# Swapping side chains on an antibody against a Dyadobacter DUF86 protein

Target, a DUF86 domain-containing protein from Dyadobacter: MKNNLGDPERLAHILEAIENIEMFLQNMDFAEFEISKLHLSATERQLEIIGEATASISSDTKLKFPEIEWQPIKRFRNIIAHEYFGVSTQILWGVVRKELPTLKLQIQNAIDHLNR

Starting antibody Fv: VH: QVQLPESGPRLVKPSETLSLTCSVSGEPITDSIYIYTWIRQHPGKGLEWIGNIAQYEFTNYSPSLKTRLTISIDTSKNQFYLRLNSATAADTAVYYCARFWFGYDDETGTLIPTAVWGQGTTVTVSS VL: DIVMTQSPLSLPVTPGEPASISCRSSQSLVDSRGDSLLDWYLQKPGQSPQLLIYLASNRASGVPDRFSGSGSGTYFTLKISRVEAEDVGVYYCMQALEASLTFGQGTKVEIK

The two are predicted to dock like this:
């Protein structure tokens, strides 16, 4: 059983990783992202951090925030393993553009709730 | 169990649009890492990849067909589609839809690919 | 595009004997994790293709252990240790490194 004493810090690491991705990709479109090894690697690393922190969050905390889709987020740590079929860059961009904005708000809400 | 029946007209006139539907049964087309693919096989020939539609609706098309090709998805109908404009006799083939998935096993951390193919549908392009 | 070249294109076999099919790619199929993104398919007569081997050497679910894959980079081999009548059909290698997927020409295995 993972204890929940470190969960506020794990949530903060998730938020920081999301904010890092936003900073890395500011004013960048997919065509620029697709060819940039630097931005691809930096984004992949942050998604791994998000997935690892999610895997470490206790079940008690996950039950408090059922709106967060914990299982899909946990798999972010393995996103680079999906190079199969040459779609990994497209999937990576899709996660960033279509998943992370909602997740950021949900994680911020969870942090605010736990700090009250 | 996932099944991928193909449907559409078996005879297409030259210059018209070849349109096929792949109906996904057994599981919903949902937000997941699935790659929905069209592959064809000309009479007596090998397999030729046509294109796909991946998660988040990214499309990739065979360079030789790209200018005539559209692949799309309708999640509410659980279907994905092939449209190939300006058909010629060279487009006569058996057309397969397939779902490629590279699943992640949470217990082992290992990627386990799956591939499900439809039964194929023969399309003839002739006057 | 990555060109996949199979040899032989026709392989008559005697039941009970081994068979071997080779596949070469025009460029390395190794991904950033060191895996070779090369799959083998079998299309039995009148059927859709079926996955046999993934990532060069892993048997797909339900595939008998008489099938084995080996190789990395640009050169790959599919072996059948003892061919059975049910193994007839056309075998294809496929690269999955690029989105523009490509197949080998196929190797027709038949009983002589």
């Amino acid at each position: 059983m993972k204890n929940n004493l470190g969960d506020p810090e794990r949530l903060a690491h998730i938020l920081e990783a999301i904010e890092n991705i936003e900073m890395f990709l500011q004013n960048m479109d997919f065509a620029e992202f697709e060819i940039s090894k630097l931005h691809l690697s930096a984004t992949e690393r942050q998604l791994e951090i998000i997935g690892e922190a999610t895997a470490s969050i206790s079940s008690d905390t996950k039950l408090k925030f059922p709106e967060i889709e914990w299982q899909p987020i946990k798999r972010f740590r393995n996103i680079i393993a999906h190079e199969y079929f040459g779609v990994s860059t497209q999937i990576l961009w899709g996660v960033v553009r279509k998943e992370l904005p909602t997740l950021k708000l949900q994680i911020q809400n969870a942090i605010d709730h736990l700090n009250r | 169990q996932v099944q991928l029946p193909e449907s559409g007209p078996r005879l297409v006139k030259p210059s018209e649009t070849l349109s096929l539907t792949c109906s996904v049964s057994g599981e919903p087309i949902t937000d997941s890492i699935y790659i929905y693919t069209w592959i064809r096989q000309h009479p007596g020939k090998g397999l030729e990849w046509i294109g796909n539609i991946a998660q988040y609706e990214f499309t990739n098309y065979s360079p030789s067909l790209k200018t005539r090709l559209t692949i799309s998805i309708d999640t509410s109908k659980n279907q994905f589609y092939l449209r190939l404009n300006s058909a010629t006799a060279a487009d006569t083939a058996v057309y397969y839809c397939a779902r490629f998935w590279f699943g992640y096993d949470d217990e082992t951390g290992t990627l386990i690919p799956t591939a499900v193919w439809g039964q194929g549908t023969t399309v003839t392009v002739s006057s | 595009d990555i060109v996949m070249t199979q040899s032989p294109l026709s392989l008559p076999v005697t039941p009970g004997e081994p068979a071997s099919i080779s596949c070469r790619s025009s460029q390395s199929l190794v991904d950033s994790r060191g895996d070779s993104l090369l799959d083998w398919y079998l299309q039995k007569p009148g059927q859709s293709p079926q996955l046999l081997i993934y990532l060069a050497s892993n048997r797909a679910s339900g595939v008998p252990d008489r099938f084995s894959g080996s190789g990395s980079g640009t050169y790959f081999t599919l072996k059948i240790s003892r061919v059975e009548a049910e193994d007839v059909g056309v075998y294809y290698c496929m690269q999955a490194l690029e989105a523009s997927l490509t197949f080998g020409q196929g190797t027709k295995v038949e009983i002589k």

Structures and binding effects here are all computed predictions, not measurements. Numbering is sequential along each chain, with H: marking heavy-chain residues, L: light-chain residues and no prefix the target's.

## Mutant 1

Is predicted binding stronger or weaker with H:I33Y, L:D31Y and L:S32R?

Result: Neither; about equal. H:Y33 rests against I91, as the isoleucine did. L:Y31 removes a negative charge beside E83, and L:R32 trades hydrogen bonds to E83 for salt bridges with E83 and E44. Despite the better charge match, the starting antibody remains the working design.

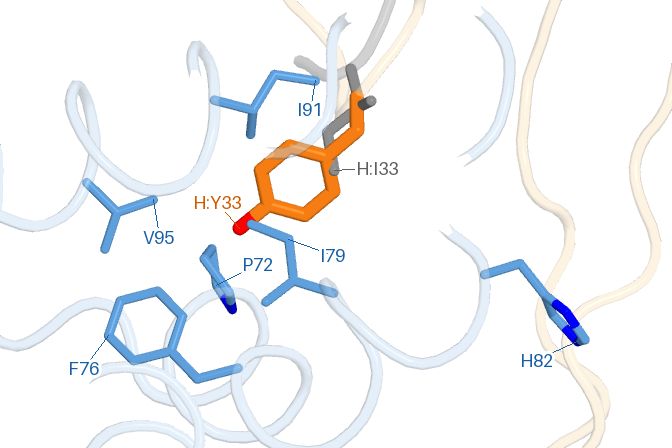
H:I33Y near I79, I91 and V95, with the old side chain gray, the new one orange and the target blue. These views use one predicted model apiece and draw its polar contacts as dashes; the text counts only contacts that most of the models share.

## Mutant 2

What would you expect from H:I35V, H:N60R, H:F102Y and H:L111K?

Result: Expect weaker binding, likely. The shorter H:V35 keeps F85 but loses V87, H:R60 gives up the hydrogen bond to Q90, and H:K111 loses the leucine's hold on H82. H:Y102 still meets H82 and Y84. The lost contacts probably add up, and the swaps are dropped.

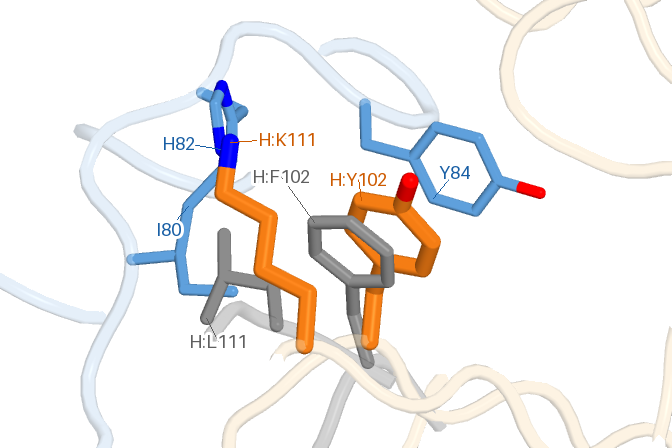
H:F102Y and H:L111K near H82 and Y84, with the old binder overlaid on the new pose.

## Mutant 3

What happens to predicted binding with H:Y56F, H:F58L, L:L37F and L:L55I?

Result: It likely goes down. The mutant has no reliable modelled placement, so only the old contacts offer clues. H:Y56 hydrogen-bonds to E99, which a phenylalanine side chain cannot do. H:F58 lies against Q90, and both light-chain leucines against Y84. Any swap could be responsible, and none stays.

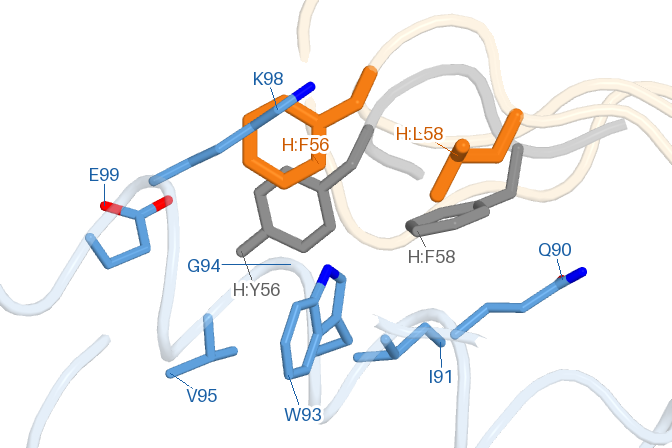
H:Y56F and H:F58L near Q90, W93 and E99, with the mutant overlaid on the earlier pose.

## Mutant 4

Predicted gain, loss or no change from H:A54D, H:F102L, L:L37Y and L:A99H?

Result: Gain. H:D54, in CDR-H2, exchanges alanine's contact with V87 for a hydrogen bond to Q90. H:L102 and L:Y37 keep their predecessors' packing while adding hydrogen bonds involving backbone, to H82 and E83 respectively. L:H99 shifts from touching G86 to pairing backbones with F85. Firmer anchoring of this target loop may explain the gain, and all four enter the working design.

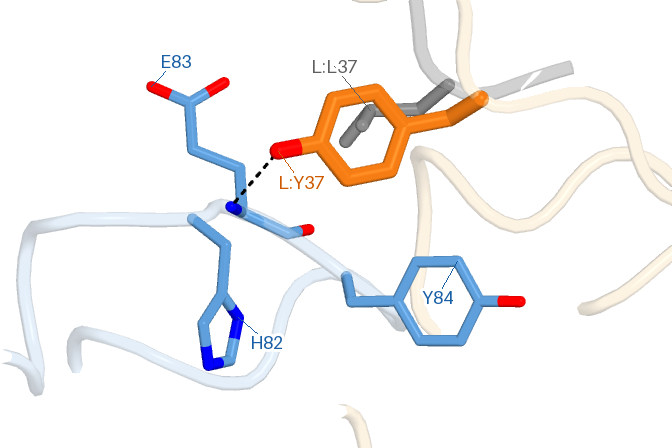
L:L37Y beside H82, E83 and Y84.

## Mutant 5

Do H:D106E, H:I112T and L:E98Q affect predicted binding?

Result: They don't appear to. H:D106, in CDR-H3, forms salt bridges with K74 and R77, while glutamate keeps only R77. H:112 has no lasting target contact either way, and L:98 only skims F85 and G86. The working design stands.

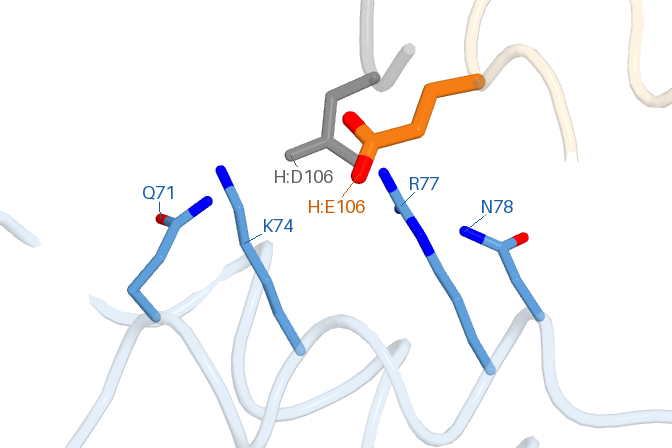
H:D106E near K74 and R77.

## Mutant 6

What is the predicted verdict on H:Y56V, H:Y104E and L:L97F?

Result: Strongly detrimental, with no trustworthy bound structure. In the working design, H:Y56 reaches G94, K98 and E99, H:Y104 covers N78, and L:L97 pairs backbones with G86. Replacing two broad rings with a small valine and a charged glutamate plausibly strips away packing. All three swaps are discarded.

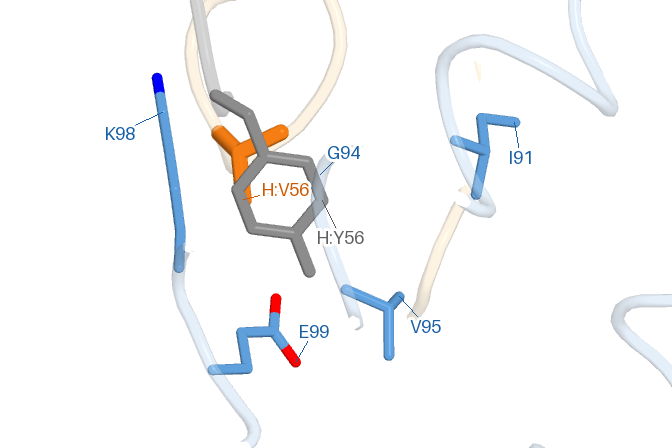
H:Y56V facing G94, K98 and E99.

## Mutant 7

Stronger or weaker predicted binding with H:F100V and L:Y54L?

Result: Weaker. H:V100 still meets F85, and the framework residue L:54 actually sits more snugly against Y84 as leucine. The contacts alone don't explain the drop, though valine may cover F85 less well than an aromatic ring does. Neither swap is kept.

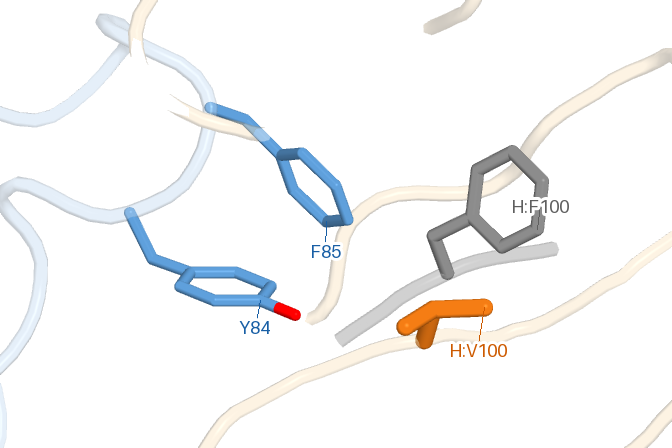
H:F100V beside Y84 and F85.

## Mutant 8

What would you expect if H:T30S and H:W101E were applied?

Result: Expect stronger binding, probably. H:S30, in CDR-H1, gains a backbone hydrogen bond to R75, where threonine had no stable contact. H:E101 abandons tryptophan's packing against H82 and I91, but H:D54 and H:Y56 now reach I91. Removing the bulky ring may let the heavy chain settle closer. Both swaps join the working design.

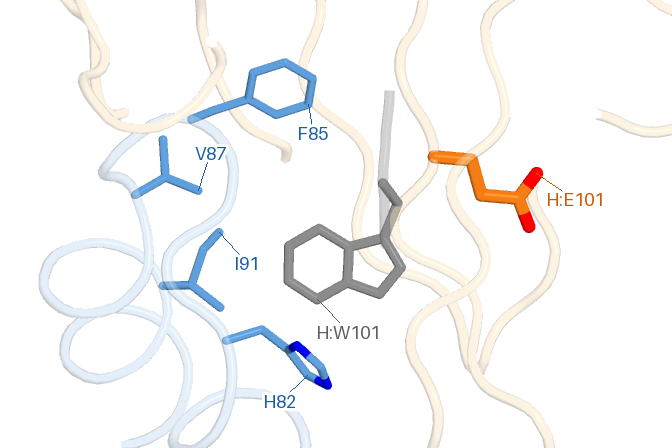
H:W101E near H82 and I91.

## Mutant 9

What happens to predicted binding with H:I29R, H:S32A and H:P113V?

Result: It likely goes up. H:A32 makes a backbone hydrogen bond to R75, which serine only grazed. H:V113 sits against Y84 as proline did, and H:29 stays clear of the target. L:M94 gains contact with F85 as H:L102 loses it. Small loop adjustments may be the cause, and all three swaps carry forward.

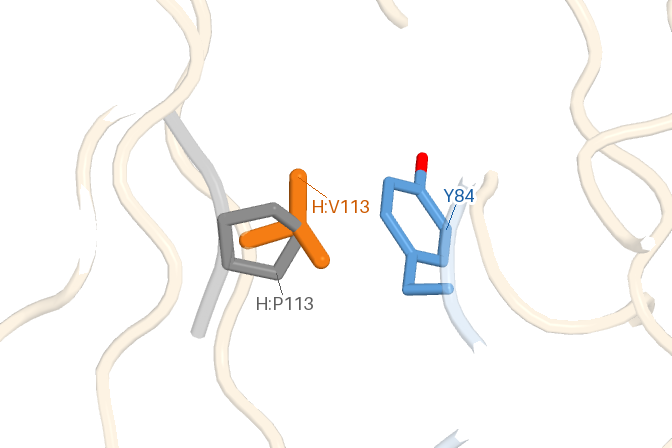
H:P113V against Y84.

## Mutant 10

Predicted gain, loss or no change from H:D106E on its own?

Result: Gain. Aspartate's salt bridge with K74 becomes a packing contact for the longer glutamate. Meanwhile H:D31 gains a salt bridge with R75, although H:S30 loses its bond there and H:R29 brings a like charge close. The same swap was part of neutral mutant 5, so its benefit seems to depend on the surrounding residues. It joins the working design.

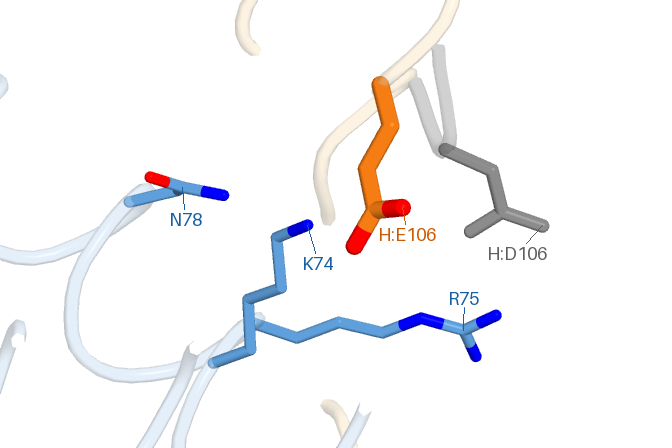
H:D106E near K74, R75 and N78.

## Mutant 11

Does H:G103T affect predicted binding?

Result: It doesn't appear to. Glycine and threonine both just brush I79, so this CDR-H3 position seems to have room for a small side chain without rewarding it. Glycine stays.

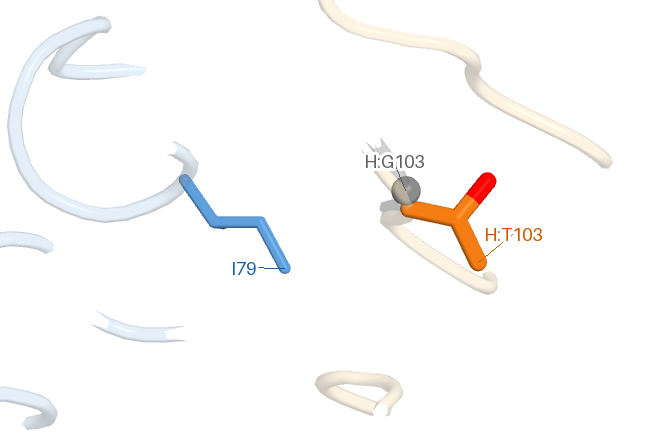
H:G103T beside I79.

## Mutant 12

What is the predicted verdict on H:D54S and L:Y37D?

Result: Neutral. H:S54 loses the hydrogen bond to Q90, and L:D37 gives up tyrosine's grip on E83 and Y84. New contacts may compensate: L:D31 and L:S32 engage E83, and H:S30 hydrogen-bonds to E69. The working design is unchanged, but these two residues look replaceable.

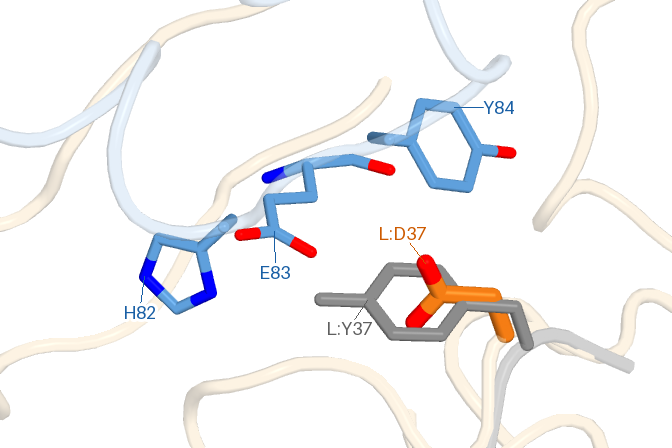
L:Y37D beside H82, E83 and Y84.

## Mutant 13

Is predicted binding stronger or weaker with H:S30R?

Result: Neither; about equal. Serine only skirts E69, P72 and F76, whereas arginine forms salt bridges with E69 and E99. The cost of immobilizing and desolvating a long, charged side chain may cancel that attraction. Serine is retained.

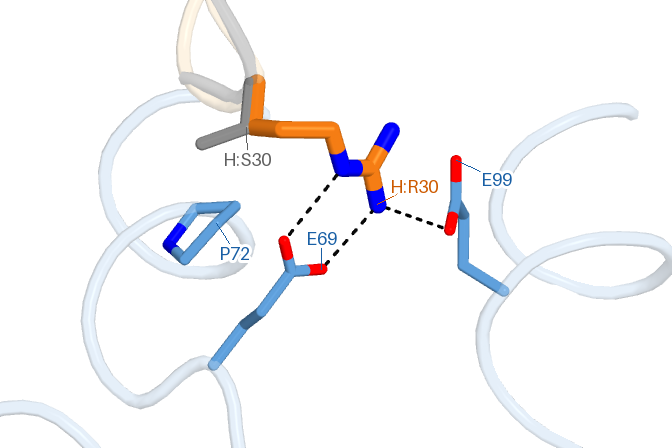
H:S30R near E69, P72 and E99.

## Mutant 14

What would you expect from H:Y104R and L:Y54F?

Result: Expect much weaker binding, likely. H:R104 keeps tyrosine's contacts with N78 and H82 and adds hydrogen bonds to both, while L:54 remains at the fringe of Y84. However, H:D31 loses its packing against P72 and R75. With mutant 6, this hints that H:104 suits an uncharged ring, though neither mutant isolates it. Both swaps are dropped.

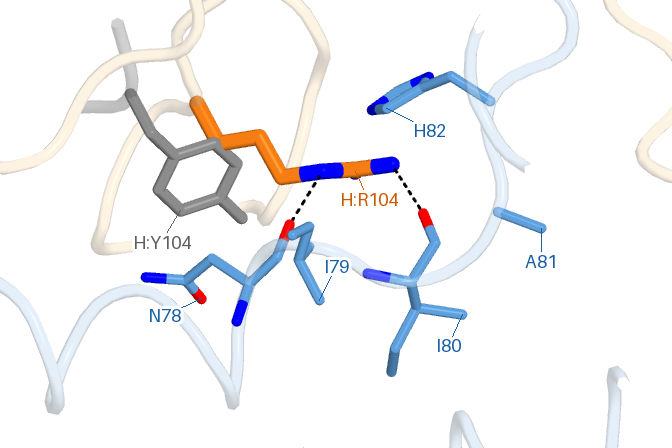
H:Y104R near N78 and H82.

## Mutant 15

What happens to predicted binding with H:I33K, H:T37E and H:F58Y?

Result: It likely falls sharply. H:K33 reaches E99 for a salt bridge but loses F76 and still lies against I79 and I91. H:E37 presses an acid against F85, which threonine hardly met. H:Y58 gains a hydrogen bond to W93 but loses F30. Placing charges against nonpolar surface is a plausible cause, consistent with the uncharged H:Y33 being tolerated in mutant 1. Nothing carries forward.

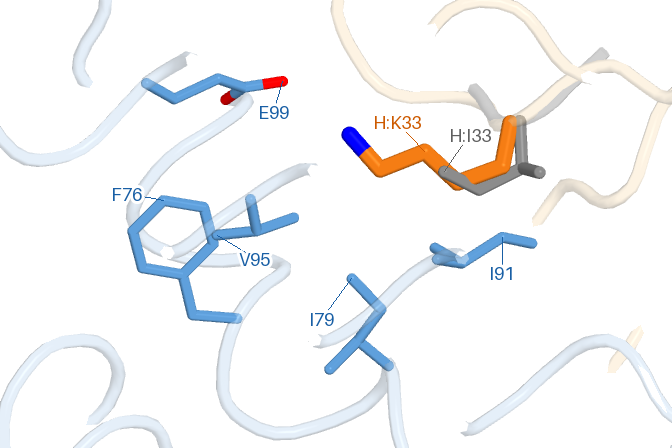
H:I33K among F76, I79, I91 and E99.

## Mutant 16

Predicted gain, loss or no change from H:Y56R, H:G103D and H:L111P?

Result: A large loss. H:R56 forms a salt bridge with E99 but sheds tyrosine's packing against I91 and V95. H:D103 pairs with R75, while H:P111 keeps H82 and loses I79 and Y84. H:I33 also leaves F76 and I79. The salt bridges apparently cannot repay so much lost packing, and the working design stands.

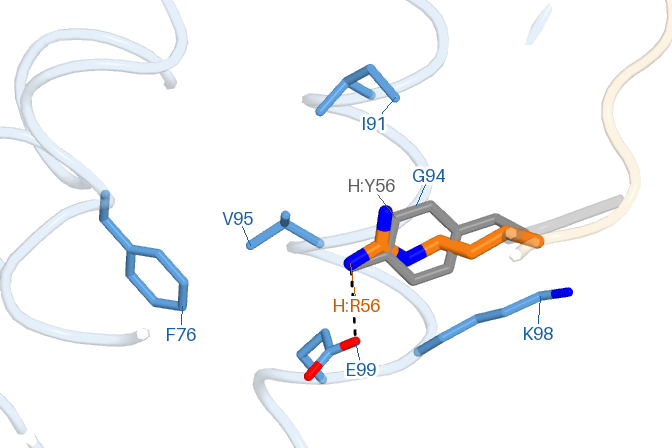
H:Y56R near I91, V95, K98 and E99.

## What this target wants

The best design is mutant 10, which has a confidently modelled interface and is predicted to bind far better than the start. It carries H:I29R, H:T30S, H:S32A, H:A54D, H:W101E, H:F102L, H:D106E, H:P113V, L:L37Y and L:A99H.

Final sequence: VH: QVQLPESGPRLVKPSETLSLTCSVSGEPRSDAIYIYTWIRQHPGKGLEWIGNIDQYEFTNYSPSLKTRLTISIDTSKNQFYLRLNSATAADTAVYYCARFELGYDEETGTLIVTAVWGQGTTVTVSS VL: DIVMTQSPLSLPVTPGEPASISCRSSQSLVDSRGDSYLDWYLQKPGQSPQLLIYLASNRASGVPDRFSGSGSGTYFTLKISRVEAEDVGVYYCMQALEHSLTFGQGTKVEIK

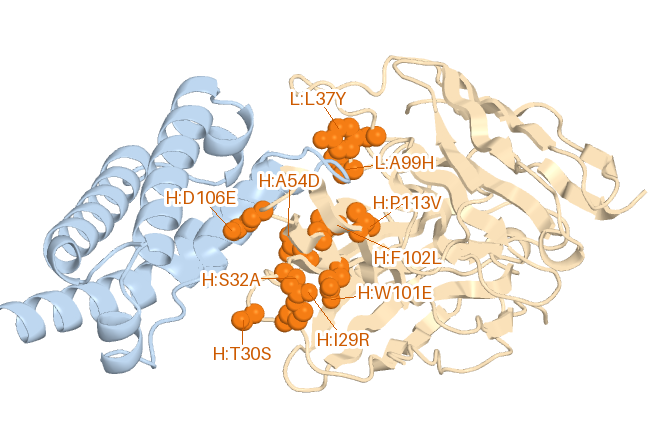
The final complex, with the target pale blue, the binder pale orange and the changed side chains as orange spheres.

The predictions favor enclosing the target loop from H82 to G86. Nonpolar H:L102, H:L111, H:V113 and L:L55 surround Y84, which also hydrogen-bonds to L:D39. H:I35, H:F100, L:M94 and L:L101 cover F85, while CDR-L3 pairs backbones with F85 and G86.

On the helices, they favor a hydrophobic residue at H:33 against F76, I79 and I91, phenylalanine at H:58 by Q90 and W93, and tyrosines at H:56 and H:104. H:Y56 supplies both broad packing and a hydrogen bond to E99. Every mutant replacing either tyrosine fares worse, though always alongside other swaps. Polar partners fit around this core: H:N60 at Q90, H:D31 at R75 and H:E106 at K74.

The predictions argue against putting charges on the nonpolar patches, shrinking the side chains around F85, or trading packing for salt bridges. Even a new salt bridge at the edge, as with H:S30R, may bring no predicted gain.